Client: This site mixes lysines and acidic residues with a glycine-rich loop bearing leucine and phenylalanine, so a binder must accommodate charge, bare backbone and greasy side chains together. The target is a PRC-barrel domain-containing protein from Actinotalea, and the binder is an antibody Fv, numbered sequentially along each chain.

Target: MSADAFGDPVRAITLVREGMPVVDVHGQKLGKVKDVRLGDPDAVTGEGQEGVLDDDGPPASAASWLSRTGYVRIHKGLFGGDRWVSGDDVATVDDDETVHLAIDEGALVR

Starting Fv: VH: QVQLQQSGTELKKPGASVKISCKATGYTFTKNWMEWIKQRPGHGLEWIGEIDPKDGDTNYNENFKGKATFTANTSSNTVYMQLSSLTSEDSAVYYCARGDGLYGLPYWGQGTLVTVSA VL: DIVMTQSQKFMSTSVGDRVSVTCKASQNVGNFLAWYQEKPGQSPKTLIYSATNRFSGVPDRFTGSASGTDFTLTITNVQSEDLAEYFCQQHYSPPATFGGGTKLEIK

Computed backbone of the complex, before any changes:
């Protein structure tokens, strides 16, 4: 973990990469990173790095605010569909390249 | 275009093993899990399990644990299923299919017929 | 295991008709329900995903619907090339399970 040029902590989402395992705040396995989008705090229409209306984006009900915070899209094989978590809820990426969330599975966007 | 090309027909004796290949083209191999499905006449379709080709992580149907083993080779974009200790109950068509949590099984291989007879 | 029941094993219809293939899940599967078509001599093809959405290239005469744990594939204006076996499948929780299939015969 490092700081930017102004000494601010680097957001943990910037360390997240495709394929990394994801666990919730209790250590429960949630799947693996399918996609990562860094946020745009100035986004007001749901325009971000990913369009809100395509099949690969987050649900429309959350797309606007996830465009601002960024998100991690989590995939668990064939089952249960994808889930999204706000970049603000990524707590850390550890030395084993496991993504630890600050929230439990029930708080994931679906 | 996504294509899944499976190895050809296998004729085996009881007690033998068989290894079926499934080569993927037309997409990024490591972005999707690969599923395996068994089809016997009169018994419908059974999900055998899945493999994540990125790291070899697997999820097996309990009914196939000890029977089926999955592996993947990312340099050849190929997944494999080995069936051990074959019996006549293993005679079937076996499919690989690309798994997707939204779409289910959008792309299927052509199937591999395995026949086990004395 | 979640049991998927297709109570009609065979159905017979004529070109131009409407037919409905039913599938019942033994418990809630949400919308993680797909429909597949298997024509003679061909591998299965996806018709419907997420219970109600047509997969790319599927004619609009194929429609999926859901009510609770009851799922229906409706084919309107049936064509001779619709001769196939139709399977539902849940992928809500492991193991994935398929319905027993419904063979559609064209008179």
């Amino acid at each position: 973990m490092s700081a930017d040029a102004f000494g601010d902590p680097v957001r943990a989402i910037t360390l997240v990469r495709e394929g990394m395992p994801v666990v919730d705040v209790h250590g429960q396995k949630l799947g693996k990173v399918k996609d990562v989008r860094l946020g745009d705090p100035d986004a007001v229409t749901g325009e971000g790095q990913e369009g809100v209306l395509d099949d690969d984006g987050p649900p429309a009900s959350a797309a606007s605010w996830l465009s601002r915070t960024g998100y991690v899209r989590i995939h668990k094989g064939l089952f249960g569909g994808d889930r999204w978590v706000s970049g603000d809820d990524v707590a850390t990426v550890d030395d084993d390249e496991t993504v630890h969330l600050a929230i439990d599975e029930g708080a994931l966007v679906r | 275009q996504v294509q899944l090309q499976q190895s050809g027909t296998e004729l085996k004796k009881p007690g033998a093993s068989v290894k079926i290949s499934c080569k993927a083209t037309g997409y990024t191999f490591t972005k999707n899990w690969m599923e395996w499905i068994k089809q016997r006449p009169g018994h419908g379709l059974e999900w055998i399990g899945e493999i994540d080709p990125k790291d070899g992580d697997t999820n097996y149907n309990e009914n196939f644990k000890g029977k089926a083993t999955f592996t993947a080779n990312t340099s050849s974009n190929t997944v494999y299923m080995q069936l051990s200790s074959l019996t006549s109950e293993d005679s079937a068509v076996y499919y690989c299919a690309r798994g997707d949590g939204l779409y289910g099984l959008p792309y299927w291989g052509q199937g591999t017929l395995v026949t086990v007879s004395a | 295991d979640i049991v998927m029941t297709q109570s009609q094993k065979f159905m017979s219809t004529s070109v131009g008709d409407r037919v409905s293939v039913t599938c019942k899940a033994s418990q809630n599967v949400g919308n993680f329900l797909a429909w597949y078509q298997e024509k003679p001599g061909q591998s299965p093809k996806t018709l419907i995903y997420s219970a109600t959405n047509r997969f790319s290239g599927v004619p609009d005469r194929f429609t999926g619907s859901a009510s609770g744990t009851d799922f229906t594939l409706t084919i309107t204006n049936v064509q001779s090339e619709d001769l196939a076996e139709y399977f539902c499948q849940q992928h809500y929780s492991p193991p994935a399970t398929f319905g027993g299939g419904t063979k559609l015969e064209i008179k």

Consultant: Every structure and outcome here comes from computation, not measurement. Each candidate is built on and compared with the reference, the best design so far.

Client: Would you expect light Q89E to loosen the hold on the target?

Consultant: No, the predicted hold is about the same, so the reference stays. Glutamine and glutamate both only graze target Leu78. Nearby, light His91 trades a hydrogen bond to that leucine's backbone for packing on target Phe79.

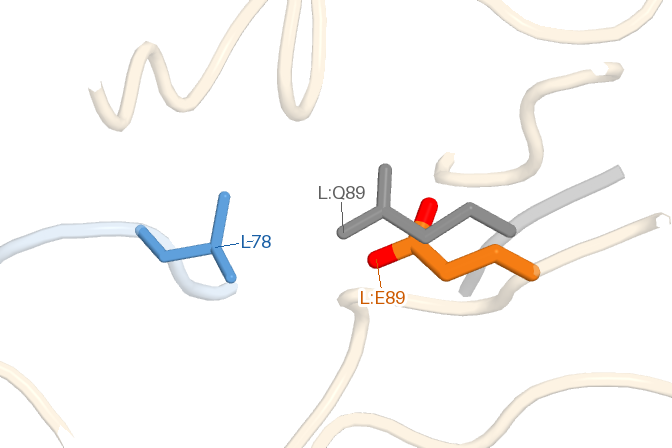
Light Q89E beside target Leu78, with the old side chain gray, the new one orange and target residues blue. Throughout, dashed lines are the polar contacts of just the one model drawn; only those that persist from model to model count as bonds in the text.

Client: Do heavy D55S and Y103F with light Y92E and S93Y weaken binding?

Consultant: Yes, predicted binding weakens, and the candidate is dropped. Heavy Ser55 cannot keep the aspartate's salt bridge to target Lys32, and heavy Phe103 lacks the hydroxyl that bonded to target Asp55. The light positions originally just brush the target loop. No reliable pose emerges, so the cause is uncertain.

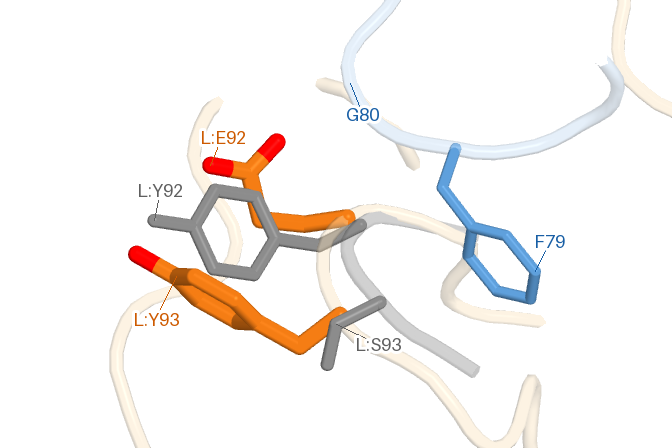
Light Y92E and S93Y with target Phe79 and Gly80.

Client: Explain how light A96V changes binding.

Consultant: It severely erodes predicted binding and is discarded. Light Ala96 packs against target Phe79, whereas the valine version finds no convincing placement. I infer that there is too little room beside the ring for a branched side chain.

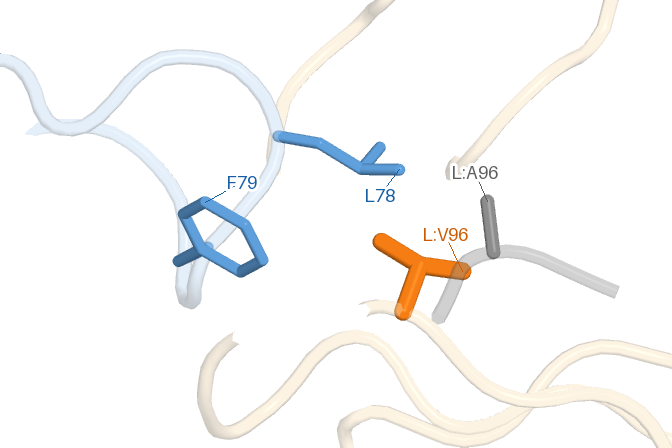
Light A96V with target Leu78 and Phe79.

Client: Does the candidate with heavy E50K, D55Y, D100E and G104R lose affinity?

Consultant: Yes, much of the predicted affinity is lost, and we keep the reference. There, heavy Glu50 bonds to the target's Leu78 backbone, while heavy Asp55 and Asp100 pair with target Lys32 and Lys34. Removing acids and adding positive charge plausibly suits these lysines poorly, and arginine adds bulk at heavy 104, beside target Leu78. With no trustworthy pose, I cannot single out one change.

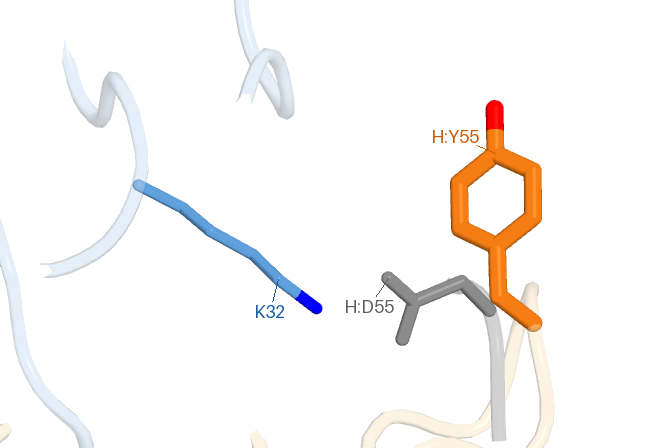
Heavy D55Y near target Lys32, with the candidate overlaid on the earlier pose.

Client: Could heavy E35K and E50Q with light Y49I and P95S boost affinity?

Consultant: No, they are predicted to reduce it greatly, and none is kept. The two heavy glutamates lie against target Leu78 and Phe79, while light Tyr49 and Pro95 make only glancing contact. Reversing one charge and removing another may disrupt the pocket around those residues, but the new arrangement is unresolved.

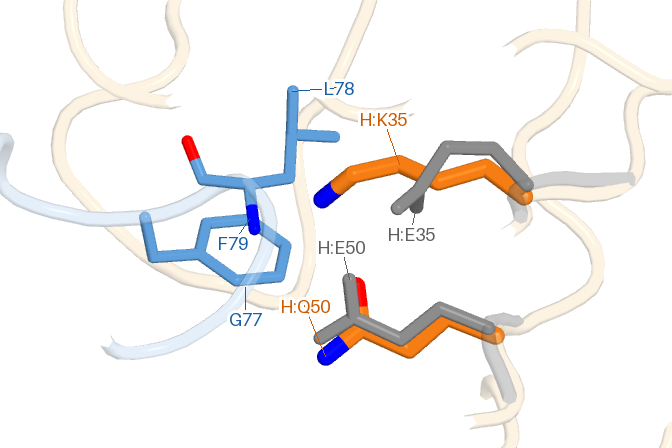
Heavy E50Q and E35K with target Gly77, Leu78 and Phe79, the candidate overlaid on the earlier pose.

Client: What would you expect heavy D52E with light Y92I, S93N and P94Q to do to binding strength, if anything?

Consultant: Probably weaken it, by the prediction, so the starting design remains the reference. Heavy Asp52 pairs with target Lys32, and light Pro94 rests on target Phe79. A longer acid could misalign the former contact and polar glutamine could spoil the latter, though the candidate's pose is too uncertain to tell.

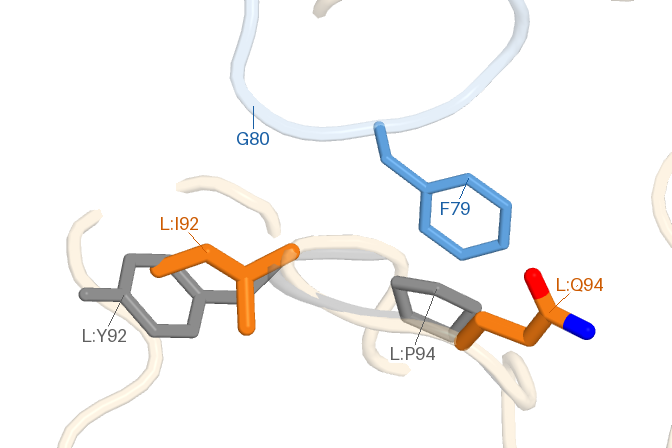
Light P94Q and Y92I with target Phe79 and Gly80, the candidate overlaid on the earlier pose.

Client: Would you expect heavy K31Q and G101S with light Y92N and P94A to loosen the hold?

Consultant: No, they tighten the predicted hold, making this the new reference. Heavy 31 gives up a salt bridge to target Glu18 for hydrogen bonds with target Val33's backbone and His75. Heavy Ser101 keeps glycine's backbone bond to target Gly77 and adds bonds to target Gly81 and Asp82. Light Ala94 still packs on target Phe79, now joined by light His91, and light Asn92 remains peripheral. The added hydrogen bonds may explain the gain, but the credit belongs to the set.

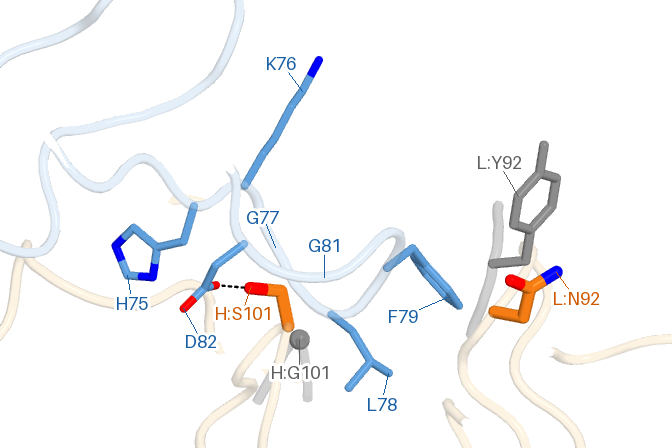
Heavy G101S and light Y92N with target His75 through Phe79, Gly81 and Asp82.

Client: Does heavy T30I weaken binding?

Consultant: No, predicted binding looks essentially unaffected, and threonine stays. Either residue bonds to target Lys32 through its own backbone, which presumably explains why the side chain matters little.

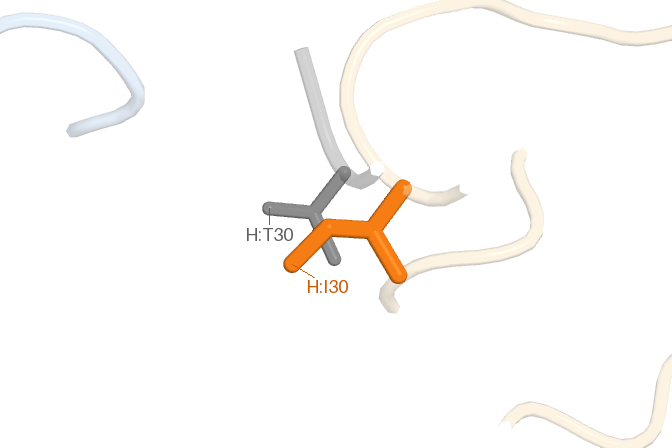
Heavy T30I, with no target residue close enough to be drawn.

Client: Briefly, how does heavy K54E change binding?

Consultant: It boosts predicted binding and joins the reference. The old lysine skims target Gly19, Pro21 and Lys32. Glutamate packs against that Lys32 and forms a salt bridge with it, while heavy Asp52 gains one to target Lys29. Replacing a like charge with an opposite one is the likely benefit.

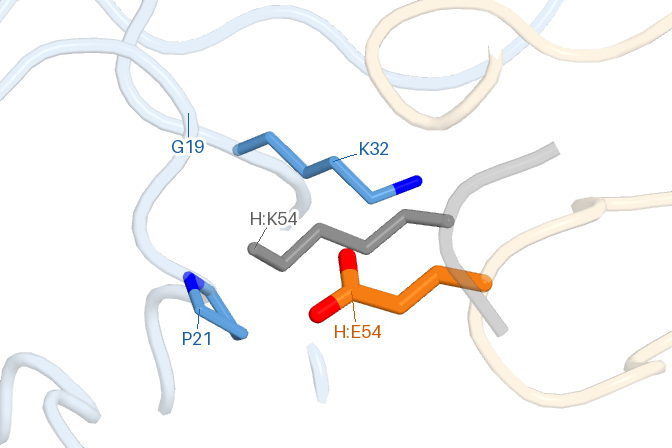
Heavy K54E with target Gly19, Pro21 and Lys32.

Client: Does the heavy D100F candidate lose affinity?

Consultant: Yes, predicted affinity falls, so aspartate stays. Its salt bridge to target Lys34 gives way to a ring that scarcely reaches target Gly77 and Leu78. Heavy Thr30, Gln31 and Trp33 also lose contacts, although heavy Asp55 picks up target Lys32. The ring apparently offers too little packing to repay the lost charge pair.

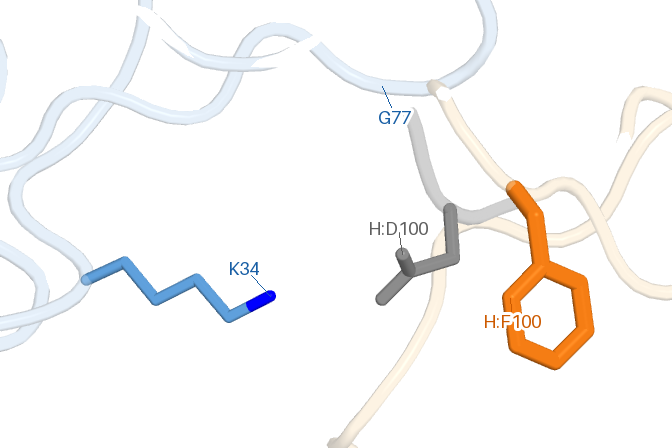
Heavy D100F with target Lys34 and Gly77.

Client: Could heavy N32Y boost affinity?

Consultant: Yes, a boost is predicted, and this becomes the reference. Asparagine hardly meets target His75, whereas tyrosine packs against it. Heavy Gln31 also bonds to the backbones of target Gly19 and Val33, and heavy Tyr103 to target Asp56. The ring may fill a gap and steady its neighbors.

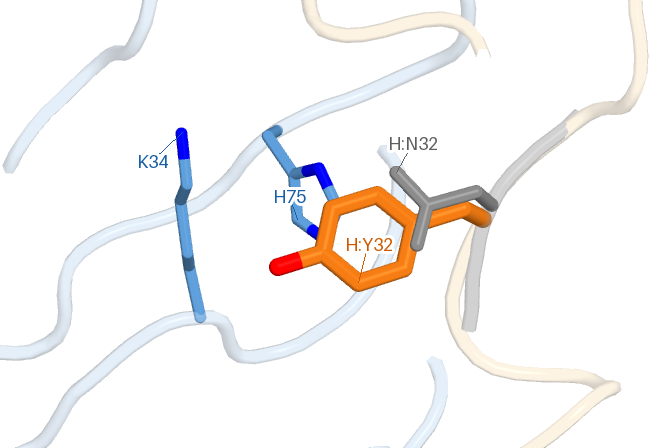
Heavy N32Y with target Lys34 and His75.

Client: What would you expect heavy Y32S to do to binding strength?

Consultant: Probably weaken it a great deal, according to the prediction, so tyrosine is retained. Serine makes no lasting contact with the target. Heavy Gln31 loses its bonds to target Gly19 and Val33, and heavy Trp33 comes off target Lys76. A hydroxyl on a short side chain seems no substitute for the ring.

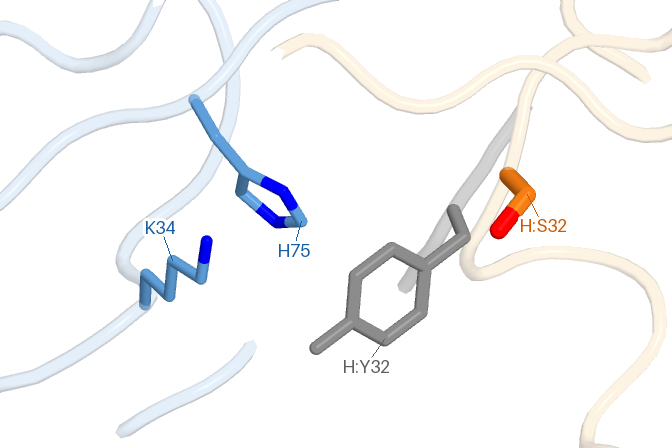
Heavy Y32S with target Lys34 and His75.

Client: Would you expect heavy E50L and E54D with light F32Y and S93R to loosen the hold?

Consultant: Yes, the predicted hold loosens sharply, and the reference stands. Heavy Leu50 still packs on target Phe79 but cannot hydrogen-bond to the Leu78 backbone. The shorter heavy Asp54 loses the salt bridge to target Lys32. Light Tyr32 keeps target Gly80 but loses Gly81, and light Arg93 remains marginal. Heavy Gln31 and Trp33 gain packing, though the glutamine loses hydrogen bonds. Lost polar contacts may be responsible, but these changes cannot be separated.

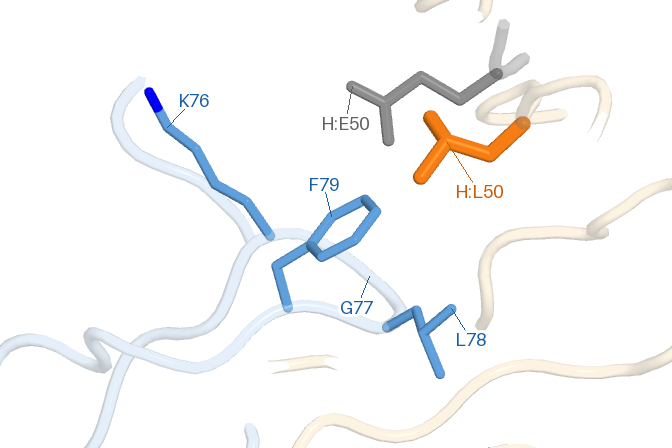
Heavy E50L with target Lys76, Gly77, Leu78 and Phe79.

Client: Does heavy Y32F weaken binding?

Consultant: No, predicted binding looks about level, and the reference keeps tyrosine. Phenylalanine packs on target His75 too. Taken with asparagine and serine, this suggests that the ring matters and the hydroxyl is dispensable.

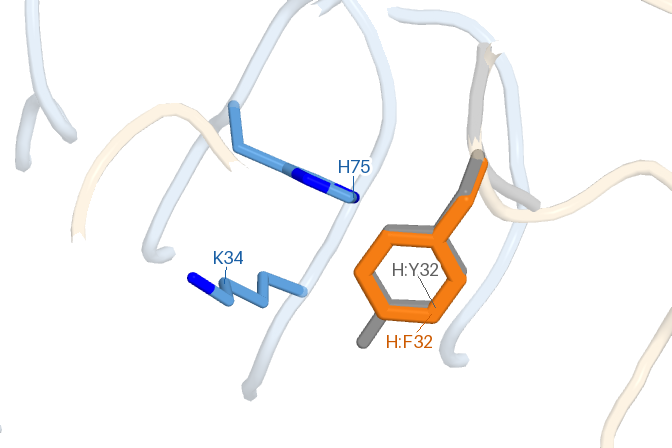
Heavy Y32F with target Lys34 and His75.

Client: How does light P95G change binding?

Consultant: It erodes predicted binding severely and is set aside. Proline only brushes target Phe79, and glycine brushes Phe79, Gly80 and Gly81, so local contacts don't explain the drop. Farther away, heavy Gln31 loses its bonds to target Gly19, Val33 and His75. Proline may hold the light loop in a shape that seats the whole binder.

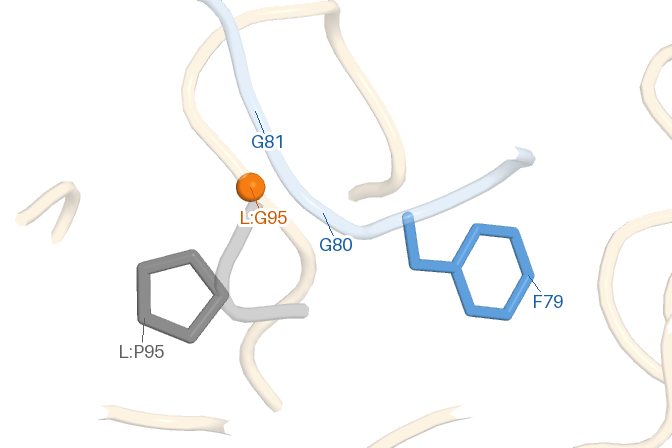
Light P95G with target Phe79, Gly80 and Gly81, the earlier binder overlaid on the new pose.

Client: Which design comes out best?

Consultant: The one carrying heavy K31Q, N32Y, K54E and G101S with light Y92N and P94A. Its predicted binding is far better than the start's, with moderate confidence in the modelled interface.

Final Fv: VH: QVQLQQSGTELKKPGASVKISCKATGYTFTQYWMEWIKQRPGHGLEWIGEIDPEDGDTNYNENFKGKATFTANTSSNTVYMQLSSLTSEDSAVYYCARGDSLYGLPYWGQGTLVTVSA VL: DIVMTQSQKFMSTSVGDRVSVTCKASQNVGNFLAWYQEKPGQSPKTLIYSATNRFSGVPDRFTGSASGTDFTLTITNVQSEDLAEYFCQQHNSAPATFGGGTKLEIK

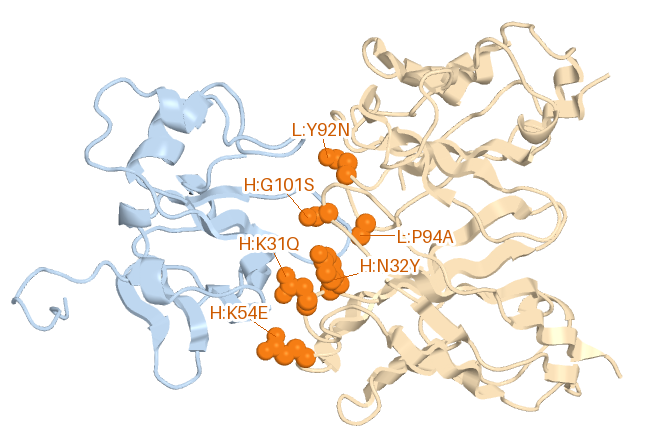
The final complex, with the target pale blue, the binder pale orange and side chains that differ from the start as orange spheres.

Client: So what does this target want from a binder?

Consultant: The predictions favor a snug pocket for target Leu78 and Phe79, lined by heavy Glu35, Trp47, Glu50 and Leu105 and light His91, Ala94 and Ala96. Heavy Trp33 and light Phe32 pack against the flanking stretches of that loop. Polar groups meet the target's backbone at heavy Gln31, Glu50 and Ser101 and light His91, though their individual worth is not isolated.

They also favor acids facing the target's lysines: heavy 52, 54, 55 and 57 around Lys29 and Lys32, and heavy 100 at Lys34. Target His75 is best met by an aromatic ring at heavy 32, either tyrosine or phenylalanine.

Avoid lysine at heavy 54, a small polar residue at heavy 32, trading the heavy 100 acid for a ring, extra bulk at light 96 and glycine in place of light Pro95. Be wary of replacing heavy Glu50 too, since every candidate that does so fares far worse in the predictions, although always alongside other changes.